# A nanobody against ribosomal silencing factor RsfS

The surface covered by this nanobody on ribosomal silencing factor RsfS comprised several beta strands, the helical stretch beside them and neighboring loops. It mixed aromatic and aliphatic side chains with a scattering of acidic ones.

Target sequence: MRDLAVAALEDAKGQDIQVIDLADRSSFADYMIIVSGTSTRQVKAMSDRLIDNVRAHGIRPLGVEGAREAEWILVDLADVVVHLMLPQTRAFYNLEKLWAAPPASRSLRA

Starting nanobody: QVQLQESGGGLVQAGGSLRLSCAASGSISEILVWGWYRQAPGKQRELLASININGDTNYADSVKDRFTISRDNAKNTVYLQINSLKPEDTAVYYCNSDIILLSGARRLYWGQGTQVTVSS

Here is the predicted structure of the unmutated complex.
Amino acid sequence: MRDLAVAALEDAKGQDIQVIDLADRSSFADYMIIVSGTSTRQVKAMSDRLIDNVRAHGIRPLGVEGAREAEWILVDLADVVVHLMLPQTRAFYNLEKLWAAPPASRSLRA
Amino acid sequence: QVQLQESGGGLVQAGGSLRLSCAASGSISEILVWGWYRQAPGKQRELLASININGDTNYADSVKDRFTISRDNAKNTVYLQINSLKPEDTAVYYCNSDIILLSGARRLYWGQGTQVTVSS
């Protein structure tokens, strides 16, 4: 899944593709992928291209969120979660920094 | 499965303050990121502030001196304190959140919005 998603995003001309191995830090996915598009139109197009490519390989996304506004689209592929974002939105939320830190530093309270 | 509900909006005179709230309810395992936006009629939606699970905050330059984002993790609630309000702050204010459900699914939710109207 990870390699299929990355290839689809590269084919769609996604910028700054970051793959984060979630390893033992999360039970919701094995990998997170973050990619930028230059406009809401490109973010939407990349999302559609990703979805079409994974469907062509017999995989159905569990969820697609944010496609209407396309400033931040979340595609849930089960083992892989893909965030497609405008560069300013990506920098503002900084999901890469959140998951780069050790889990113990995140006050993930039960 | 999950709802985000904004509250705390209303009519306020210029120079006043409001505290907006957004509560998440439903089958939530973890809330990773909160965002606050606004949209005035005929304008693009504007990202104002964010807070993540580690407590890191970011603000748009246009509001960073007047707006403060905070959260209460026990209540699954995010707040936006909006001070020194001006008529140009009149808009519908929305929260969003990146949430992990109890099922393990990852979802991005938006609230329905709360109206803030600032009179001169």

Every rise, fall or lack of change described here was estimated by computation, as was every structure, and nothing was measured. Residues were numbered sequentially along each chain, without an antibody numbering scheme. In each round, a script altered the incumbent, meaning the best design up to that point, and the result was compared with it.

## The CDR loops

Round 1 made the change R106->Y in the binder's CDR3. The starting design could not be placed reliably on the target, so the arginine had no contacts to assign. Predicted affinity came out far higher, and this design became the incumbent. Y106 lay against target F28, M32, L74, V81 and H83, hydrogen-bonded to H83 and made a backbone hydrogen bond to target D76. This largely nonpolar patch probably accepted an uncharged side chain more readily than a long, charged arginine.

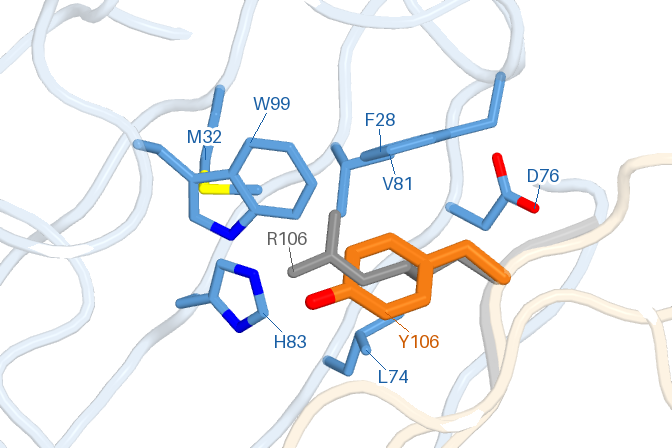
The change R106->Y, with the old side chain in gray, the new one in orange, and target residues including F28, M32, L74, V81 and H83 in blue. Only one of the repeated predictions is pictured each time, with dashes for its possible hydrogen bonds; the text follows the consensus of the predictions, so the two can differ.

Round 2 tried G35->L in CDR1, where the glycine had only grazed target Y93. Predicted affinity was lower, and the glycine stayed. The leucine reached target W72, and binder D98 picked up packing and a hydrogen bond with Y93. However, binder Y37 lost its hydrogen bond to Y93, binder L47 came off that ring, and binder R45 left target E69. The added bulk seemed to disturb the fit of the neighboring framework.

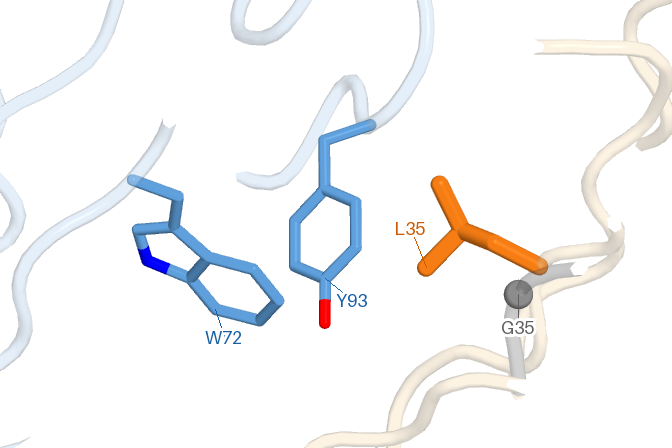
G35->L shown with target W72 and Y93.

Round 3 combined N52->Y in CDR2 with G104->F in CDR3. The asparagine had rested against target L98, while the glycine had made faint contact with target F28. The pair gave far lower predicted affinity and was dropped. No dependable placement of the binder emerged. One or both rings may have crowded the interface, but their effects could not be separated.

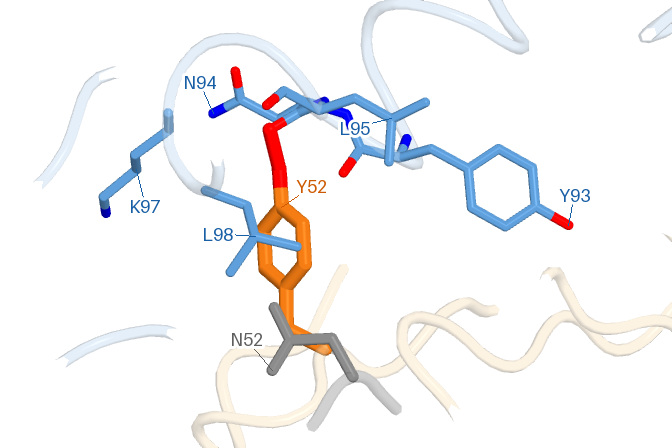
N52->Y shown with target Y93, N94, L95, K97 and L98.

Round 4 introduced N96->Y at the base of CDR3, replacing a hydrogen-bond partner of target Y93. The variant had lower predicted affinity than the incumbent. The new ring packed against target W72 and Y93, and binder D56 met target K97, but binder Y37 and L47 both lost their hold on Y93. As at position 35, a larger residue apparently made its own contacts at the framework's expense.

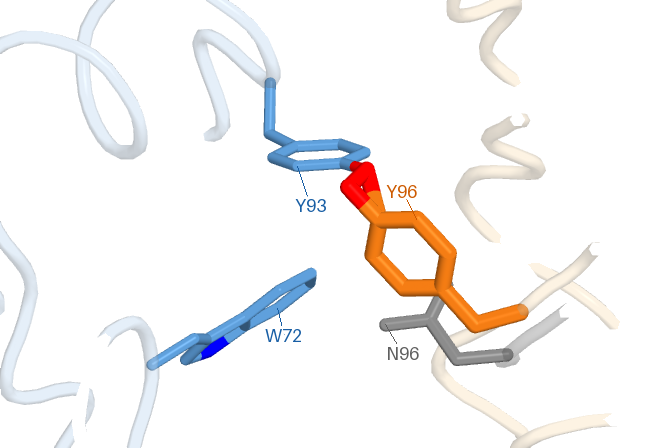
N96->Y beside target W72 and Y93.

Round 5 tested N52->I alone, at the CDR2 position that leaned on target L98. This lowered predicted affinity, so N52 was kept. The isoleucine made only glancing contact with target Y93 and L98. Although more hydrophobic, its branched shape may have fitted this spot less well than asparagine did.

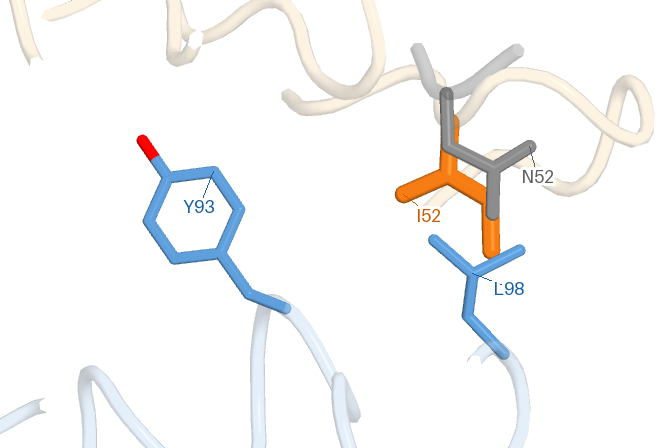
N52->I with target Y93 and L98.

## The sheet face and target F92

Round 6 made the change L108->F in CDR3, where the leucine had lain across target E65, W72 and L74. Predicted affinity was lower with the ring, and the change was discarded. Phenylalanine kept E65 and W72 but no longer packed against L74, which suggested that leucine followed the contour of these strands more closely.

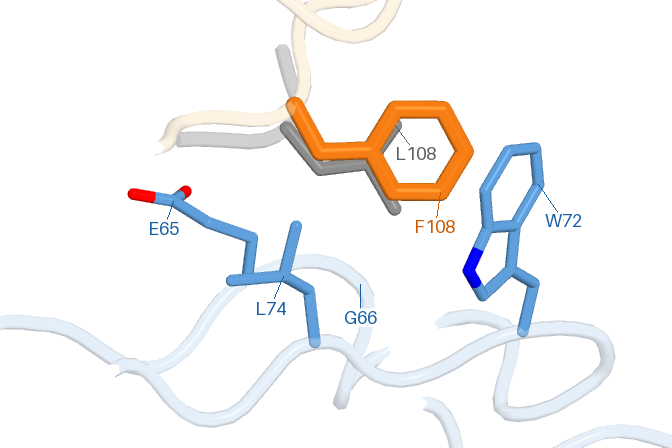
L108->F with target E65, G66, W72 and L74.

Round 7 tried N58->L in CDR2. The asparagine had both packed against target F92 and hydrogen-bonded to its backbone. Predicted affinity fell far below the incumbent's. Leucine preserved the packing, but its side chain had no polar group for the hydrogen bond, and leaving that backbone group without its partner was the likely cost.

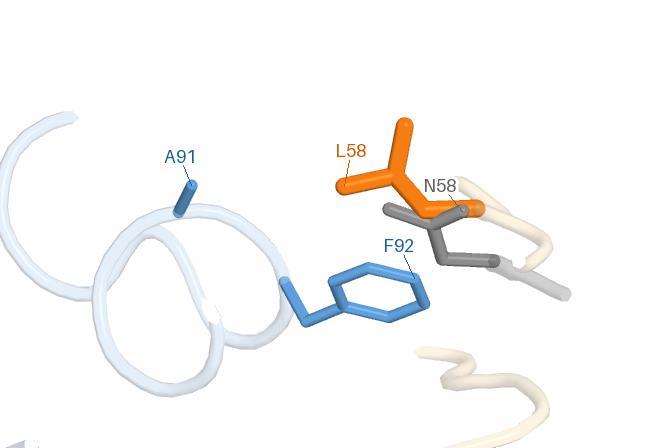
N58->L next to target A91 and F92.

Round 8 applied Y106->H to the binder tyrosine that covered target F28, M32, L74, V81 and H83. Predicted affinity was essentially unchanged, and the incumbent kept Y106. Histidine retained F28, L74, V81 and the backbone hydrogen bond to target D76, while giving up M32 and H83. Elsewhere, binder N54 gained contact with target L98. The tyrosine's hydrogen bond to H83 therefore appeared dispensable.

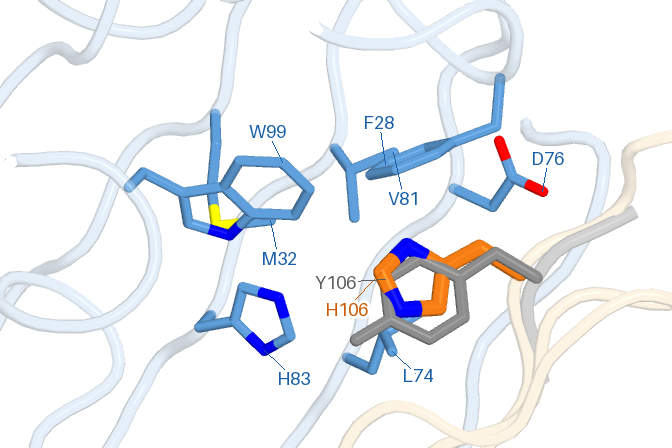
Y106->H among target F28, M32, L74, D76, V81, H83 and W99.

## The loop at target S27 and F28, and the helical stretch

Round 9 paired L32->I in CDR1 with G104->D in CDR3. The leucine had contacted target W99, and the glycine had just brushed target F28. Predicted affinity was higher, and both changes entered the incumbent. I32 still met W99, while D104 hydrogen-bonded to target S27 and packed against S27 and F28. Binder Y106 lost its hydrogen bond to target H83. Either the new loop contacts or a better fit at W99 could have helped, since neither change was made alone.

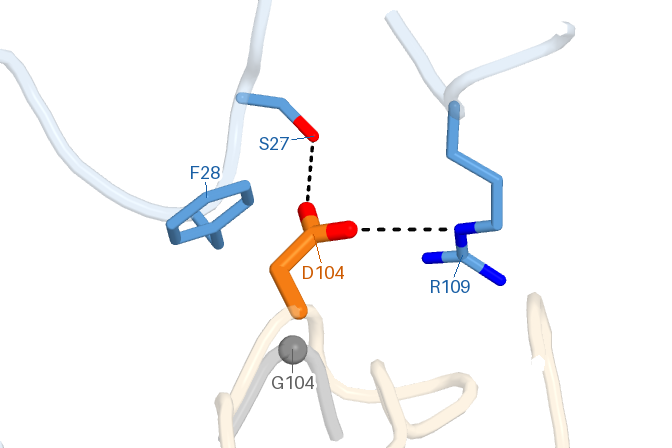
G104->D shown with target S27, F28 and R109.

Round 10 removed a hydroxyl from CDR2 with Y59->F, at a residue in only marginal contact with target F92. Predicted affinity held level, and the change was not adopted. Phenylalanine was just as peripheral, so the hydroxyl probably contributed little to the interface.

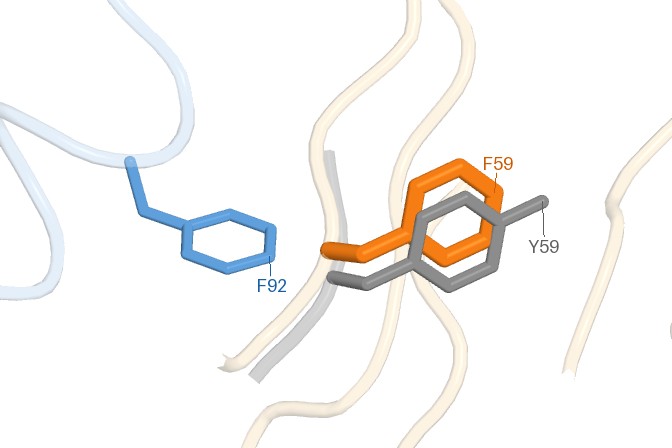
Y59->F with target F92.

Round 11 tested L102->F at a CDR3 position that had no persistent contact with the target. There was no appreciable shift in predicted affinity, and L102 remained. The ring found no lasting partner either, so its extra hydrophobic surface presumably went unused.

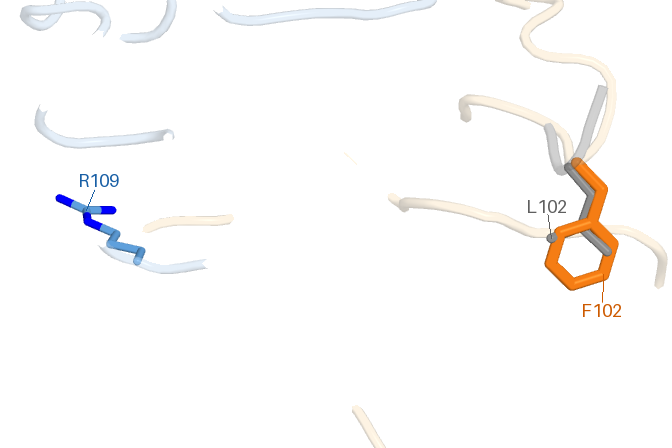
L102->F shown with target R109.

Round 12 made the change N58->D, replacing the binder amide that lay against target F92 and bonded to its backbone. The result was lower predicted affinity. Aspartate kept the packing but lost the hydrogen bond, and a new bond from binder D104 to the backbone of target F28 did not compensate. Because the two side chains were similar in size, the likely difference was that asparagine could donate a hydrogen bond and charged aspartate could not.

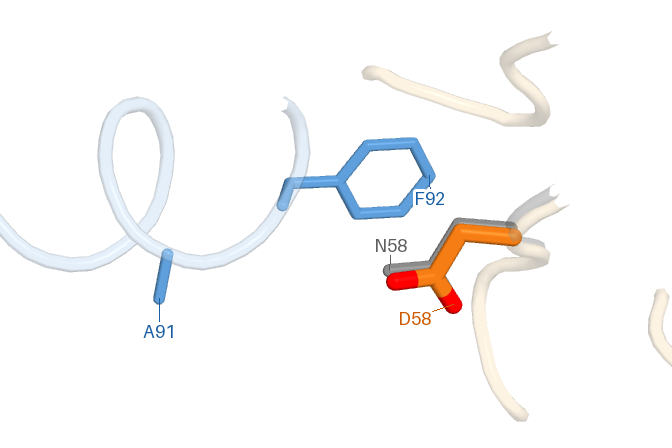
N58->D next to target A91 and F92.

Round 13 tried D104->F, at the binder aspartate that hydrogen-bonded to target S27 and packed against S27 and F28. Predicted affinity stayed about the same, leaving D104 in place. The phenylalanine only skimmed those residues, while binder Y106 recovered its hydrogen bond to target H83. The loop contacts were perhaps worth little, or were offset by that recovery. Tolerance of this ring also cast suspicion on N52->Y in round 3, although the background had differed.

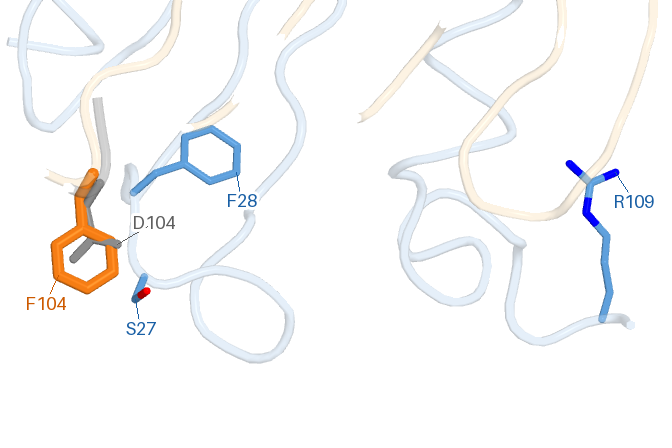
D104->F with target S27, F28 and R109.

Round 14 repeated N58->L on the newer incumbent, in which the asparagine still held target F92 by packing and a bond to its backbone. Predicted affinity was again lower, though less severely than in round 7. Leucine offered packing alone. Binder D104 gained a bond to the backbone of target F28, but binder Y37 lost one to target E71 and binder L108 left target E65. The missing bond to F92, common to every replacement at position 58, remained the simplest explanation.

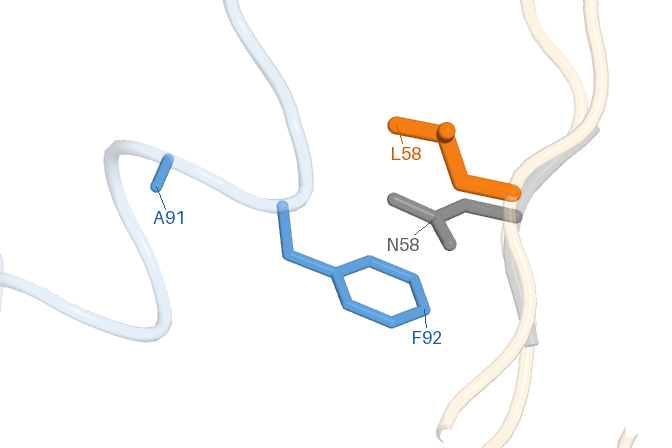
N58->L shown with target A91 and F92.

## Around target W72, H83 and Y93

Round 15 introduced D98->L in the binder's CDR3, where the aspartate had sat against target W72. Predicted affinity was higher, making this the new incumbent. Binder L98 kept W72 and also reached target H83 and L95. Binder Y106 gained hydrogen bonds to target H83 and W99, while binder Y37 lost its bond to target E71. A hydrocarbon side chain probably suited this junction of sheet and helix better than a carboxylate, which would be costly to strip of water.

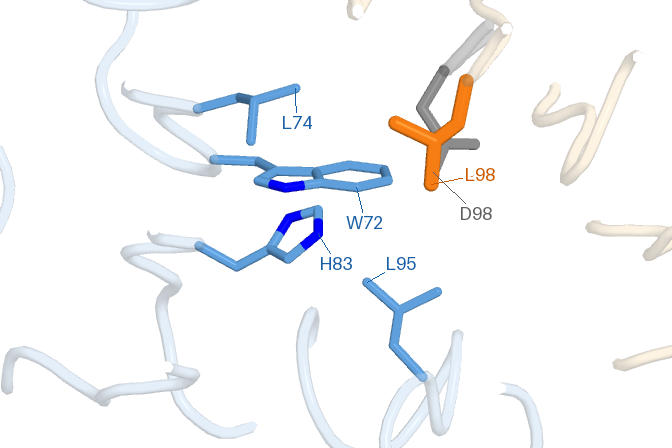
D98->L among target W72, L74, H83 and L95.

Round 16 tested Y106->L. The binder tyrosine by then touched target F28, M32, L74, V81, H83 and W99, with hydrogen bonds to H83 and W99. Predicted affinity was comparable to the incumbent's, and tyrosine was retained. Leucine packed against only F28 and L74. Binder Y37 gained packing and a hydrogen bond with target E71, and binder L98 slipped off target L95. Together with the histidine variant, this suggested that covering F28 and L74 with an uncharged residue mattered most, although gains elsewhere may have masked some loss.

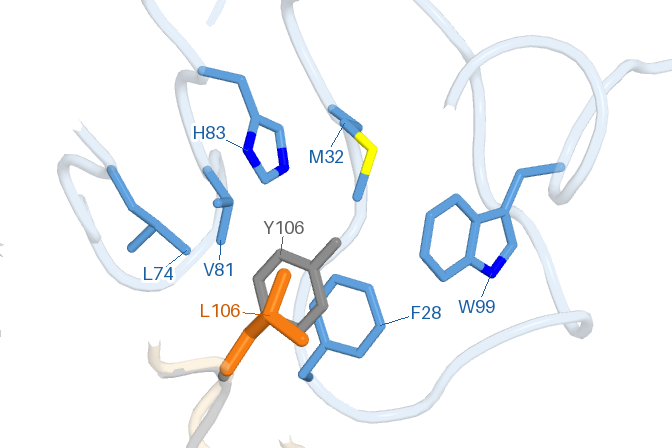
Y106->L among target F28, M32, L74, V81, H83 and W99.

Round 17 made the change L98->Q in the binder, at the leucine lodged against target W72, H83 and L95. Far lower predicted affinity followed, and the leucine stayed. Glutamine touched W72 and hydrogen-bonded to H83 but missed L95. Binder Y106 traded its bonds to target H83 and W99 for a backbone bond to target D76, and binder R107 stopped packing against D76. Like the original aspartate, a polar residue here seemed a poor substitute for nonpolar packing.

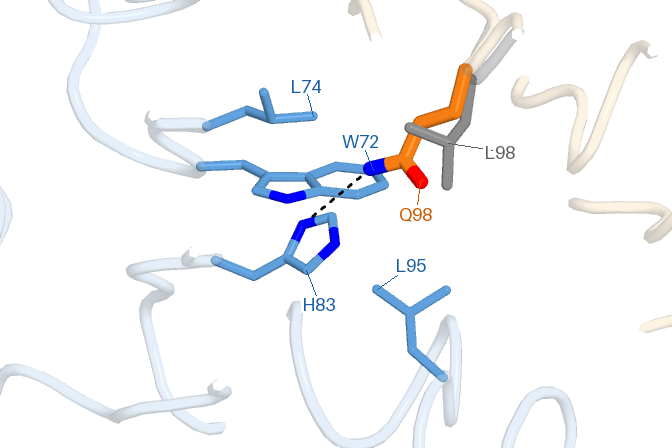
Binder L98->Q with target W72, L74, H83 and L95.

Round 18 tried G35->D, at the CDR1 glycine that scarcely reached target Y93. Predicted affinity was far lower, and the change was rejected. The aspartate packed against Y93 and hydrogen-bonded to it, while binder Y37 and N96 lost their own bonds to that residue. Binder L98 also left target L95, although binder W110 gained target E65 and G66. With leucine also disfavored, the site appeared to have little room for a side chain, and burying a charge probably added to the penalty.

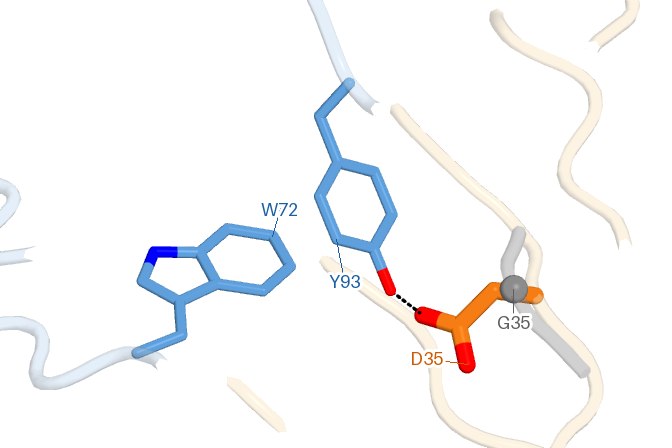
G35->D beside target W72 and Y93.

Round 19 combined Y59->H in CDR2 with N96->Y in CDR3. Y59 had lightly touched target F92, and N96 had hydrogen-bonded to target Y93. Together they lowered predicted affinity, and neither was kept. H59 remained peripheral, while Y96 packed against target W72 and Y93 and bonded to Y93. Binder R45 and W110 gained target E71 and G66, respectively, but binder Y37 and L47 lost Y93, and binder L98 lost target L95. The resemblance to round 4 pointed to Y96, without excluding a contribution from H59.

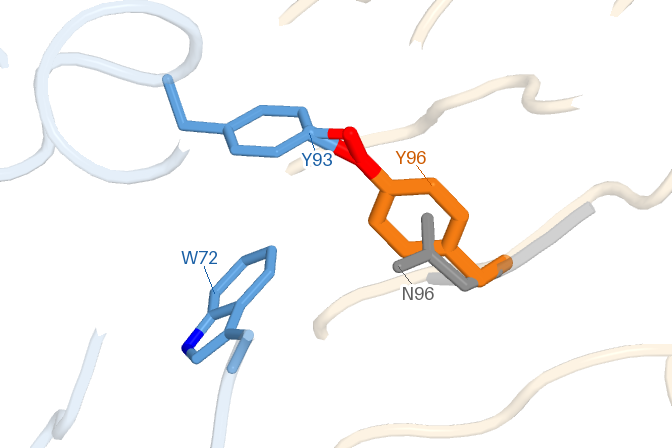
N96->Y shown with target W72 and Y93.

## The whole interface

The best design was the incumbent from round 15, carrying L32->I, D98->L, G104->D and R106->Y. Its predicted affinity was far higher than that of the start, and its interface was modelled with confidence.

Final nanobody: QVQLQESGGGLVQAGGSLRLSCAASGSISEIIVWGWYRQAPGKQRELLASININGDTNYADSVKDRFTISRDNAKNTVYLQINSLKPEDTAVYYCNSLIILLSDAYRLYWGQGTQVTVSS

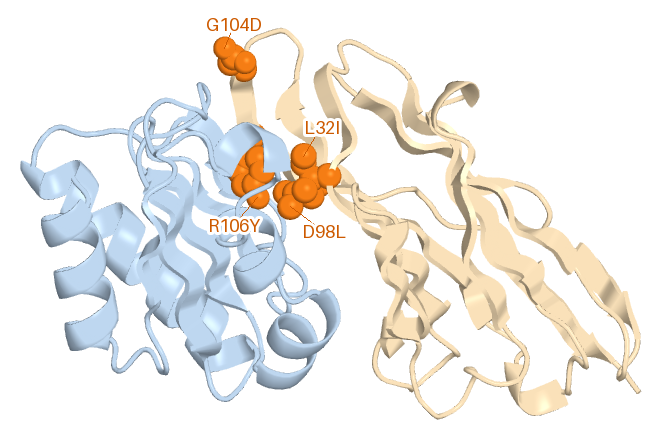
The final complex, with the target in pale blue, the binder in pale orange and the side chains that differ from the start as orange spheres.

The predictions favored a CDR3 that laid uncharged side chains over the target's sheet and its borders. At binder position 98, leucine against target W72, H83 and L95 was preferred to aspartate or glutamine. Binder position 106 accepted tyrosine, histidine or leucine over target F28 and L74, whereas the starting arginine was disfavored. At binder position 108, leucine did better than phenylalanine. Binder R107 formed salt bridges with target E65 and D76, but its importance went untested.

On the helical side, the predictions favored keeping binder N58 for its bond to the backbone of target F92, and binder N52 against target L98. They also favored an undisturbed setting for target Y93, with binder G35 leaving room, Y37 and N96 supplying hydrogen bonds, and L47 packing alongside. Binder positions 59, 102 and 104 each tolerated phenylalanine without benefit. The changes to avoid, by these estimates, were added bulk at binder positions 35 and 96, polarity at 98 and loss of the amide at 58, even when the replacement brought new contacts.